# Mutating a minibinder against a Glycomyces NUDIX domain-containing protein

Target sequence: MDTTRRTARVFLFDDQGRLVLIKRTRPGEDPYWVLPGGGIDPGETPEAAVRREAFEELGAHIASIDLVVTAHFPSQAMVLFTAKLVSMDIGARTGSEFTQPGRGRYDIELVPPDTLPHINLQPVEAHTFVLENPGVFSRR

Starting minibinder: QPLPVRPGVVPGKLYLDRDATDEEIRKILREDVNIIREMKPDISEELAEKMIDNALAQIKEQMAEKKGDKLEVTFLYDLNLDQ

Here is the predicted structure of the unmutated complex.
Amino acid sequence: MDTTRRTARVFLFDDQGRLVLIKRTRPGEDPYWVLPGGGIDPGETPEAAVRREAFEELGAHIASIDLVVTAHFPSQAMVLFTAKLVSMDIGARTGSEFTQPGRGRYDIELVPPDTLPHINLQPVEAHTFVLENPGVFSRR
Amino acid sequence: QPLPVRPGVVPGKLYLDRDATDEEIRKILREDVNIIREMKPDISEELAEKMIDNALAQIKEQMAEKKGDKLEVTFLYDLNLDQ
């Protein structure tokens, strides 16, 4: 019986130390920001998952992937990484959410890390972790 | 309390039922250690077992100190246990 989804998410930094986030704006709702990443496919390592998701969601290639934490929340088992952005081509995004009408807007934003306490970052579990552990970024 | 983020350790977090058995906890810890070993393939099976034993001890200590039927525990996988 599998009651917990397995996910991998990445704090992805550009060369100026800004985080690459996905701003989601649905009609009639306040915006929120999403860490790149998502479900780990069967037979896929968590590192491979974040590489795949970065390309699907951002058209991005990433490097210097470092493991930050393994966390088992009630909603999901989550592996968190940091990584460096090597390149990004938004036009090369392949995620199915970008081709479905009615899904709202998906804007890529480069955000200084010190803004994180002031935005609605998802998943909330990752947001809580980074707010409770501000030293996590000093390892990059 | 914040988890330490430093070389030689990987933080872990679990949400457990009070009645979780050592065997159930070890299974989860093995899954995490397998992920860590994918990133750090030089970790031997002997070190992996020490990392699991050490993490379990930390978890059991917190379970004894905390109240309630659902427990949030934080701990460290210590990669230096073979030195």

All structures and binding effects here are computed rather than measured, and may be mistaken.

## L3->G, V5->P, D32->G and M39->P

Predicted binding fell sharply with L3->G, V5->P, D32->G and M39->P. In the reference, the best design so far, the binder's loop residues L3 and V5 met the target's N133, V136 and R139. On its first helix, D32 hydrogen-bonded to target T70 and H72, while M39 lay against E47, I65 and F81. The mutant had no reliable pose. Glycine and proline both tend to destabilize helices, but no single mutation can be blamed.

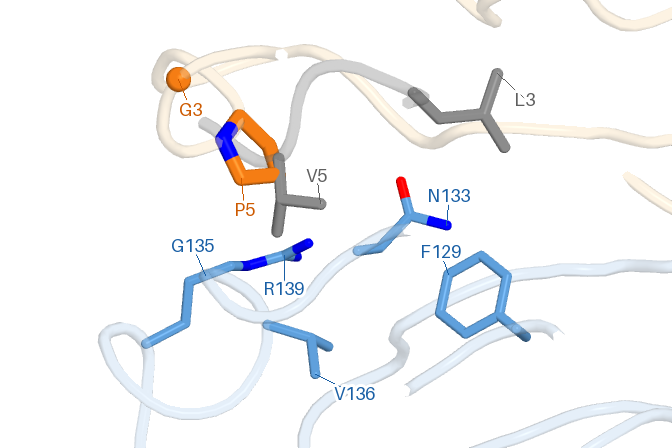
V5->P and L3->G near target N133, V136 and R139, with old side chains gray, new ones orange and target residues blue. Only one of the repeated predictions is pictured each time, with dashes for its possible hydrogen bonds; only those that persist from model to model count as bonds in the text.

## G12->P

G12->P, in the binder's first strand, underperformed in silico. Like glycine, proline only grazed target V69 and T70, but the binder shifted. Its V10 traded target L67 for V69 and F129, P11 left V69, and L3 lost its backbone hydrogen bond to N133. Proline may distort this strand, which pairs with one on the target.

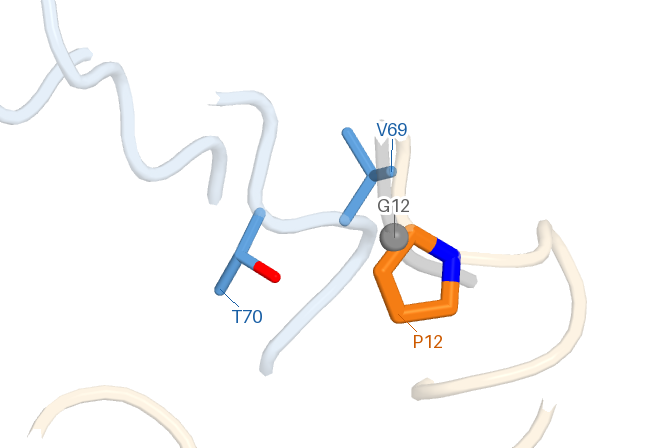
G12->P beside target V69 and T70.

## G12->E, K13->H, I28->S and E38->T

The calculation strongly disfavored G12->E, K13->H, I28->S and E38->T, and gave no dependable pose. Binder K13 had formed backbone hydrogen bonds with target T70 and H72 and rested on A71 and F73. In the helix, I28 had touched target H72 and E38 had touched T45. Losing hydrophobic bulk or crowding the strand could each have contributed.

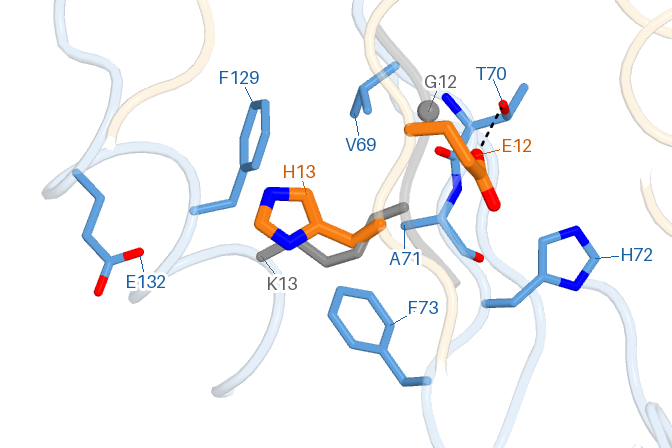
K13->H and G12->E with target V69 through F73, F129 and E132.

## D17->M

D17->M came out far behind in the prediction, with no trustworthy placement. Binder D17, on the first strand, had no stable contact with the target, so the contacts do not explain this.

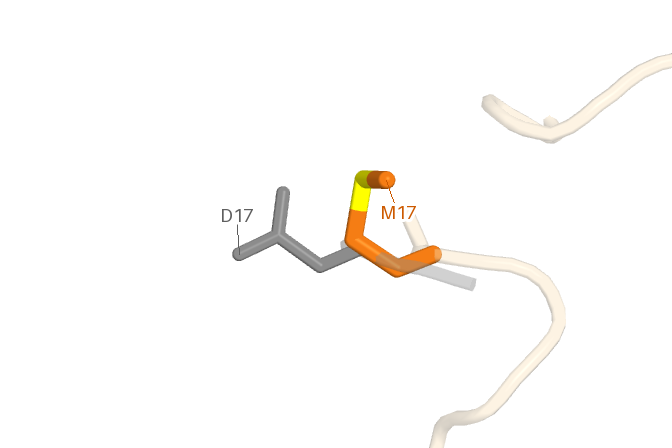
D17->M, with no target residue close enough to draw.

## L3->R, L14->K, D32->E and I35->V

With L3->R, L14->K, D32->E and I35->V, predicted affinity dropped steeply and the pose became uncertain. Binder L14 and D32 had both met target H72, while I35 covered P46 and V79. Glutamate keeps aspartate's charge but reaches farther, and valine is shorter than isoleucine, so even these conservative changes might have spoiled the fit.

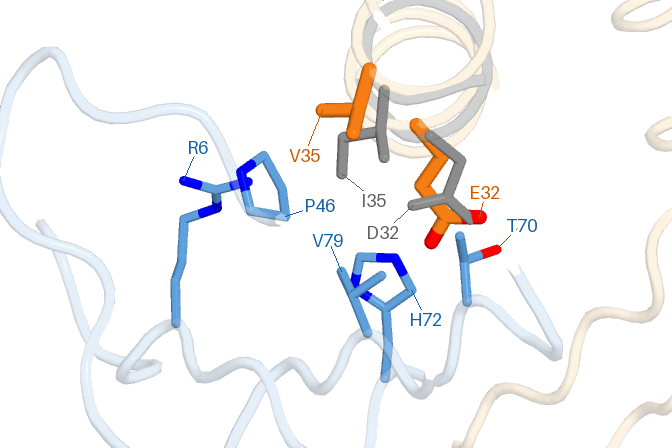
D32->E and I35->V laid onto the reference pose, near target P46, T70, H72 and V79.

## L3->A, V5->L, Y15->N and M39->Y

The mutant carrying L3->A, V5->L, Y15->N and M39->Y underperformed badly in silico and could not be placed with confidence. Binder Y15 had lain against target F73 and P74, which asparagine would cover poorly. A rigid tyrosine may also fit less easily than flexible M39 against target I65 and F81.

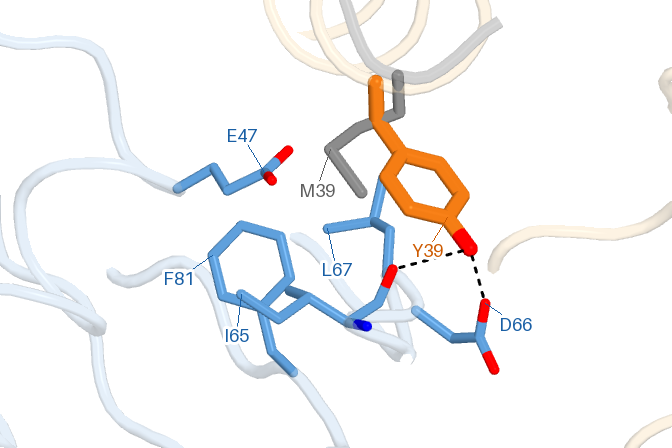
M39->Y near target E47, I65, L67 and F81.

## V5->I

V5->I improved predicted binding and became the reference. Isoleucine kept valine's contacts with target V136 and R139, and nearby binder L3 now settled against F129 and N133. The extra carbon, with valine's branching retained, may have seated the loop more snugly.

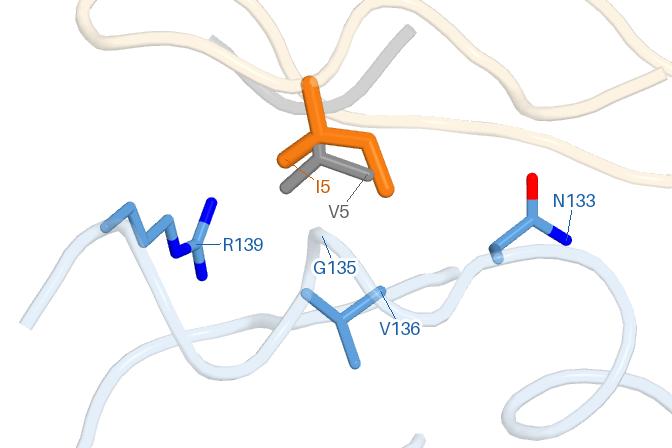
V5->I beside target N133, V136 and R139.

## P2->Y, I5->Y, I28->Q and I35->A

Predicted binding was greatly reduced by P2->Y, I5->Y, I28->Q and I35->A, leaving no credible pose. Binder P2 had only brushed target E132 and N133, but each isoleucine had made close contact: I5 with target V136 and R139, I28 with M1 and H72, and I35 with P46 and V79. Replacing these compact hydrophobic side chains together probably disrupted the packing.

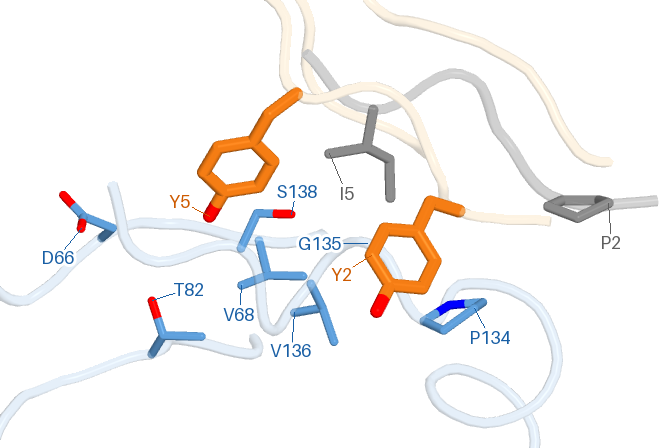
I5->Y and P2->Y near target V68, P134 and V136.

## Y15->R

The calculation heavily disfavored Y15->R. Arginine retained the backbone hydrogen bond to target H72 and still touched F73 and P74, so no lost contact explains the result. An aromatic ring may simply suit that nonpolar surface better than a flexible, charged chain.

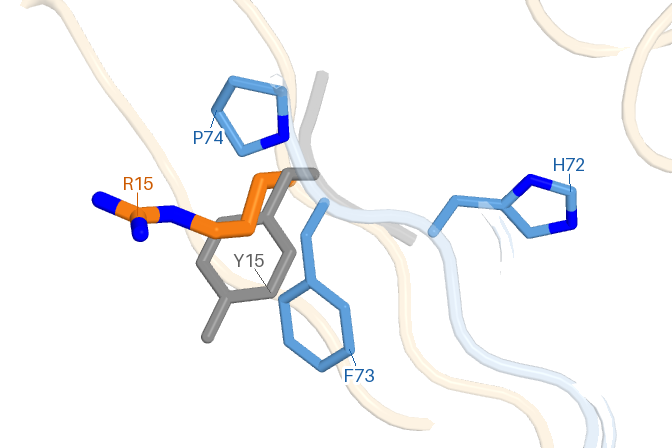
Y15->R against target H72, F73 and P74.

## G12->P with I5 in place

On the reference containing I5, G12->P came out far behind in the prediction. Glycine had skimmed target V69 and T70, whereas this mutant had no reliable pose. Proline restricts the backbone and lacks an amide hydrogen, both plausible problems in mid-strand.

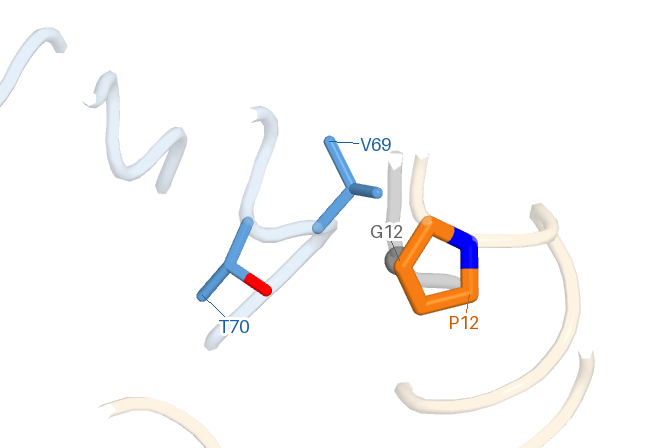
G12->P next to target V69 and T70.

## K13->L, L14->P, Y15->N and N54->D

Predicted affinity plunged with K13->L, L14->P, Y15->N and N54->D, and no convincing complex emerged. Binder residues 13 to 15 had run along the target from T70 to P74, while N54, in the second helix, made no lasting contact. The strand proline and the missing ring are both suspects.

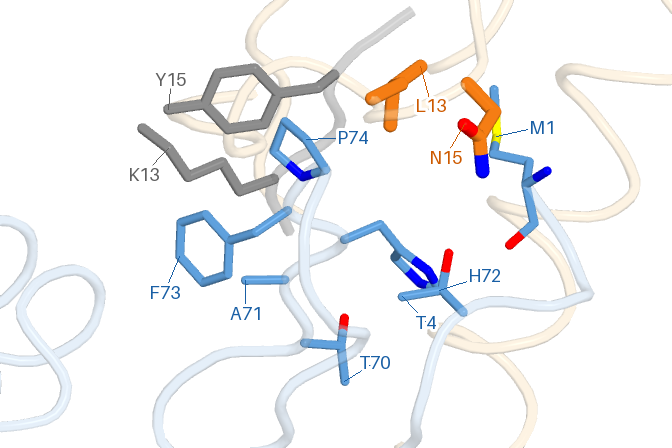
K13->L and Y15->N laid onto the reference pose, along target T70 through P74.

## V9->Y, L14->D, I28->N and I35->V

V9->Y, L14->D, I28->N and I35->V together fared far worse in silico. The binder adopted a different pose, with position 9 moving from the fringe of target R139 to that of T4, F73 and P74. Binder D14 only grazed P74, and N28 and V35 held no steady contact. Polar replacements for L14 and I28 may have undone the packing around target H72.

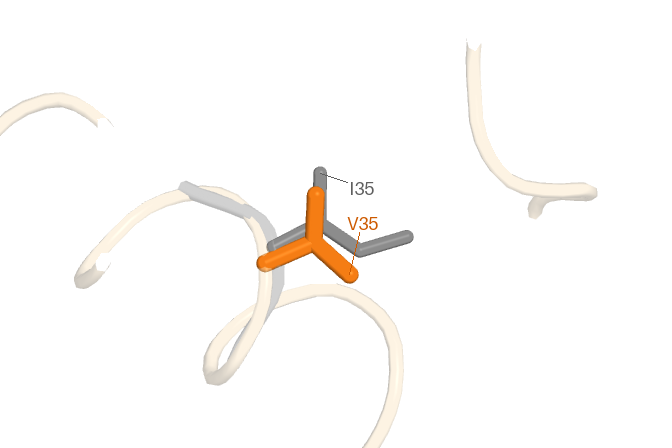
I35->V with the old binder laid onto the new pose and no target residue close enough to draw.

## D17->M with I5 in place

Added to the reference containing I5, D17->M sharply reduced predicted binding. Neither side chain engaged the target steadily. Aspartate might support the binder's own structure, but the contacts offer no explanation.

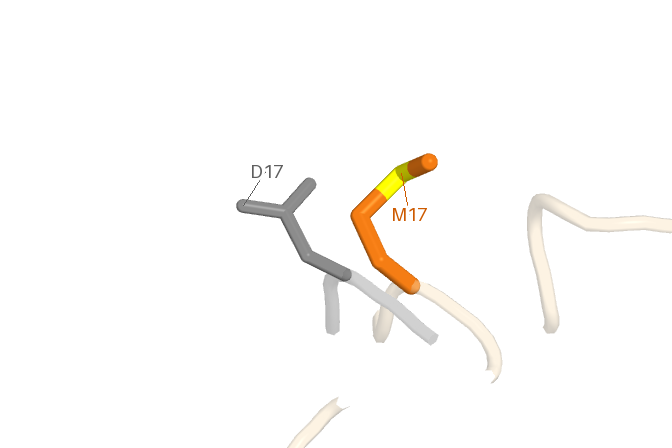
D17->M, with no target residue near enough to show.

## Y15->K

Y15->K was strongly disfavored by the calculation. Lysine kept the backbone bond to target H72 and the contact with F73 but lost P74, and binder K13 slipped off F73. As with arginine, a charged chain seems a poor substitute for the ring.

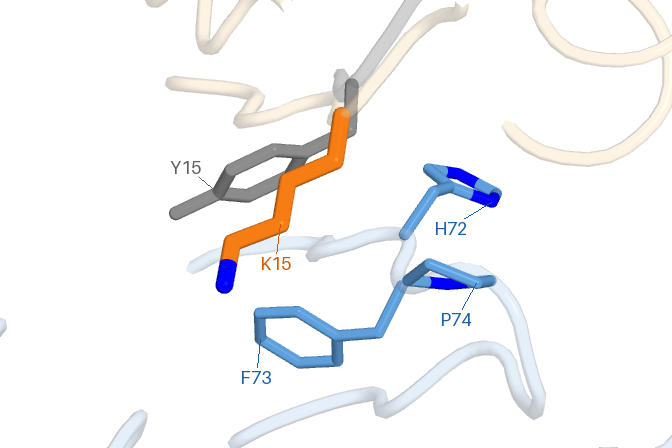
Y15->K beside target H72, F73 and P74.

## Q1->R, P11->I, L16->V and E31->I

Q1->R, P11->I, L16->V and E31->I came out ahead in the prediction, and all were carried into the new reference. In the first strand, I11 kept proline's backbone bond to target T70 and its contact with V69, while adding a backbone bond to V68 and packing against F129. Binder V10 also reached V69, though L3 lost its packing on F129 and N133, and I35 left P46.

R1, V16 and I31 had no steady target contacts, and their predecessors had made glancing ones at most. Isoleucine supplies the amide hydrogen that proline lacks, so extended strand pairing is a plausible cause, but P11->I was never tested alone.

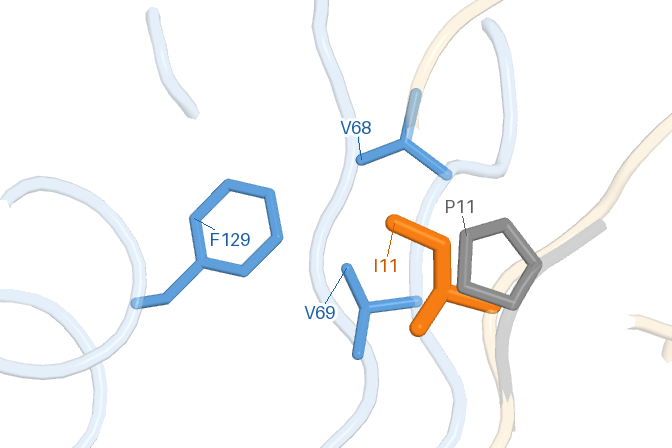
P11->I beside target V68, V69 and F129.

## I11->E, I28->L, D32->G and E38->D

Predicted affinity fell a long way with I11->E, I28->L, D32->G and E38->D, and the pose was unresolved. Glutamate would put a charge where binder I11 met target V69 and F129, and glycine cannot make D32's side-chain bonds to T70 and H72. Binder I28 had also touched H72, while E38 merely skirted T45 and P46.

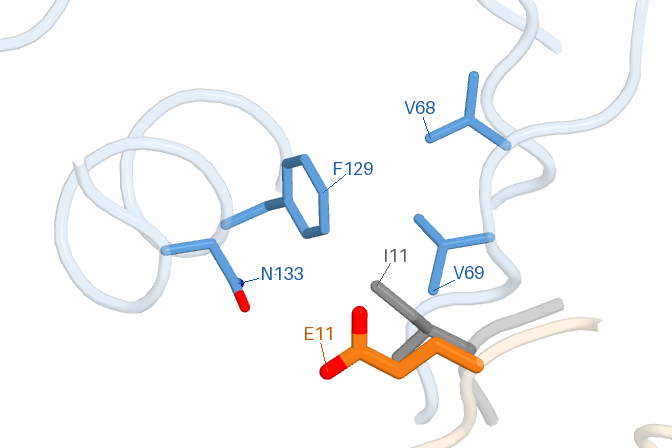
I11->E near target V68, V69 and F129.

## P4->K, V10->T, I11->S and Y15->S

The mutant with P4->K, V10->T, I11->S and Y15->S trailed far behind in silico. Binder position 4 remained without steady contact, and T10 kept target L67 but exchanged V69 for V68. S11 retained its backbone bonds and F129 but lost V69, while S15 made a backbone bond to H72 but lost F73. A like-charge approach between binder E72 and target E132 also disappeared. Because the strand stayed paired, reduced hydrophobic coverage is a likely cause.

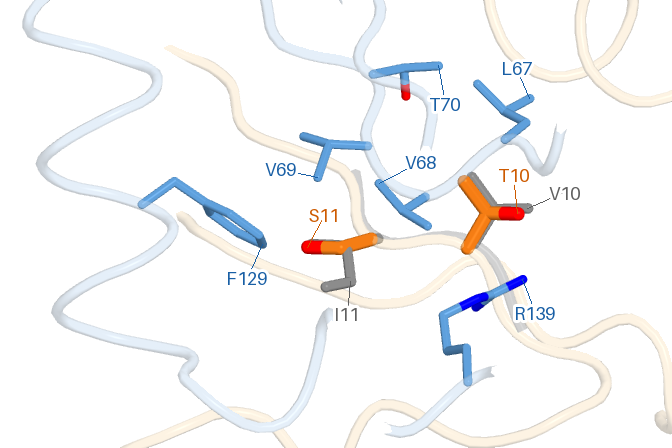
I11->S and V10->T with target L67 through T70 and F129.

## What this target wants

The best design combined V5->I with Q1->R, P11->I, L16->V and E31->I. Its predicted binding was far better than the starting design's, and its interface was modelled with confidence.

Final sequence: RPLPIRPGVVIGKLYVDRDATDEEIRKILRIDVNIIREMKPDISEELAEKMIDNALAQIKEQMAEKKGDKLEVTFLYDLNLDQ

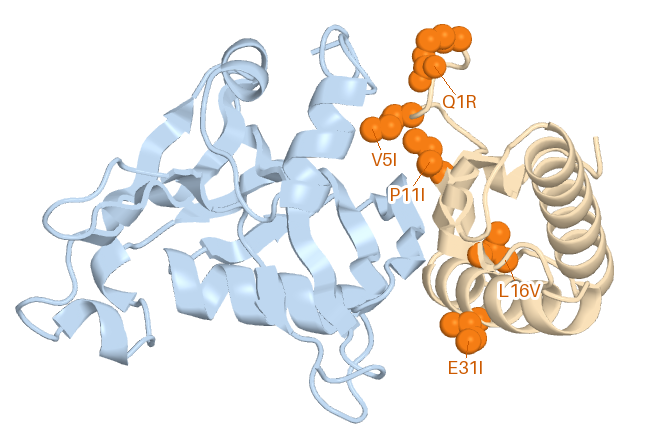
The final complex, with the target pale blue, the binder pale orange and side chains that differ from the start as orange spheres.

The predictions favor a binder strand whose backbone pairs with target V68, T70 and H72, through binder I11 and K13. Hydrophobic side chains line this pairing: V10 on target L67 and V69, I11 on V69 and F129, and L14 on H72. Binder Y15 covers target F73 and P74, where tyrosine beat every replacement tried. In the loop, isoleucine was favored over valine at position 5, finally resting on target V68 and V136.

The best model's helix offers a short acidic D32 to target T70 and H72, with hydrophobic I28 on H72, I36 on L67 and M39 on E47, I65, L67 and F81. These helix preferences are less certain, since none was tested alone. Binder K13 also forms a salt bridge with target E132, although binder E72 sits near that same negative charge.

The calculations argue against proline at binder position 12, positive charge at 15 and methionine at 17, even though 17 lacks steady target contact. More tentatively, they disfavor making the strand's hydrophobic residues small or polar.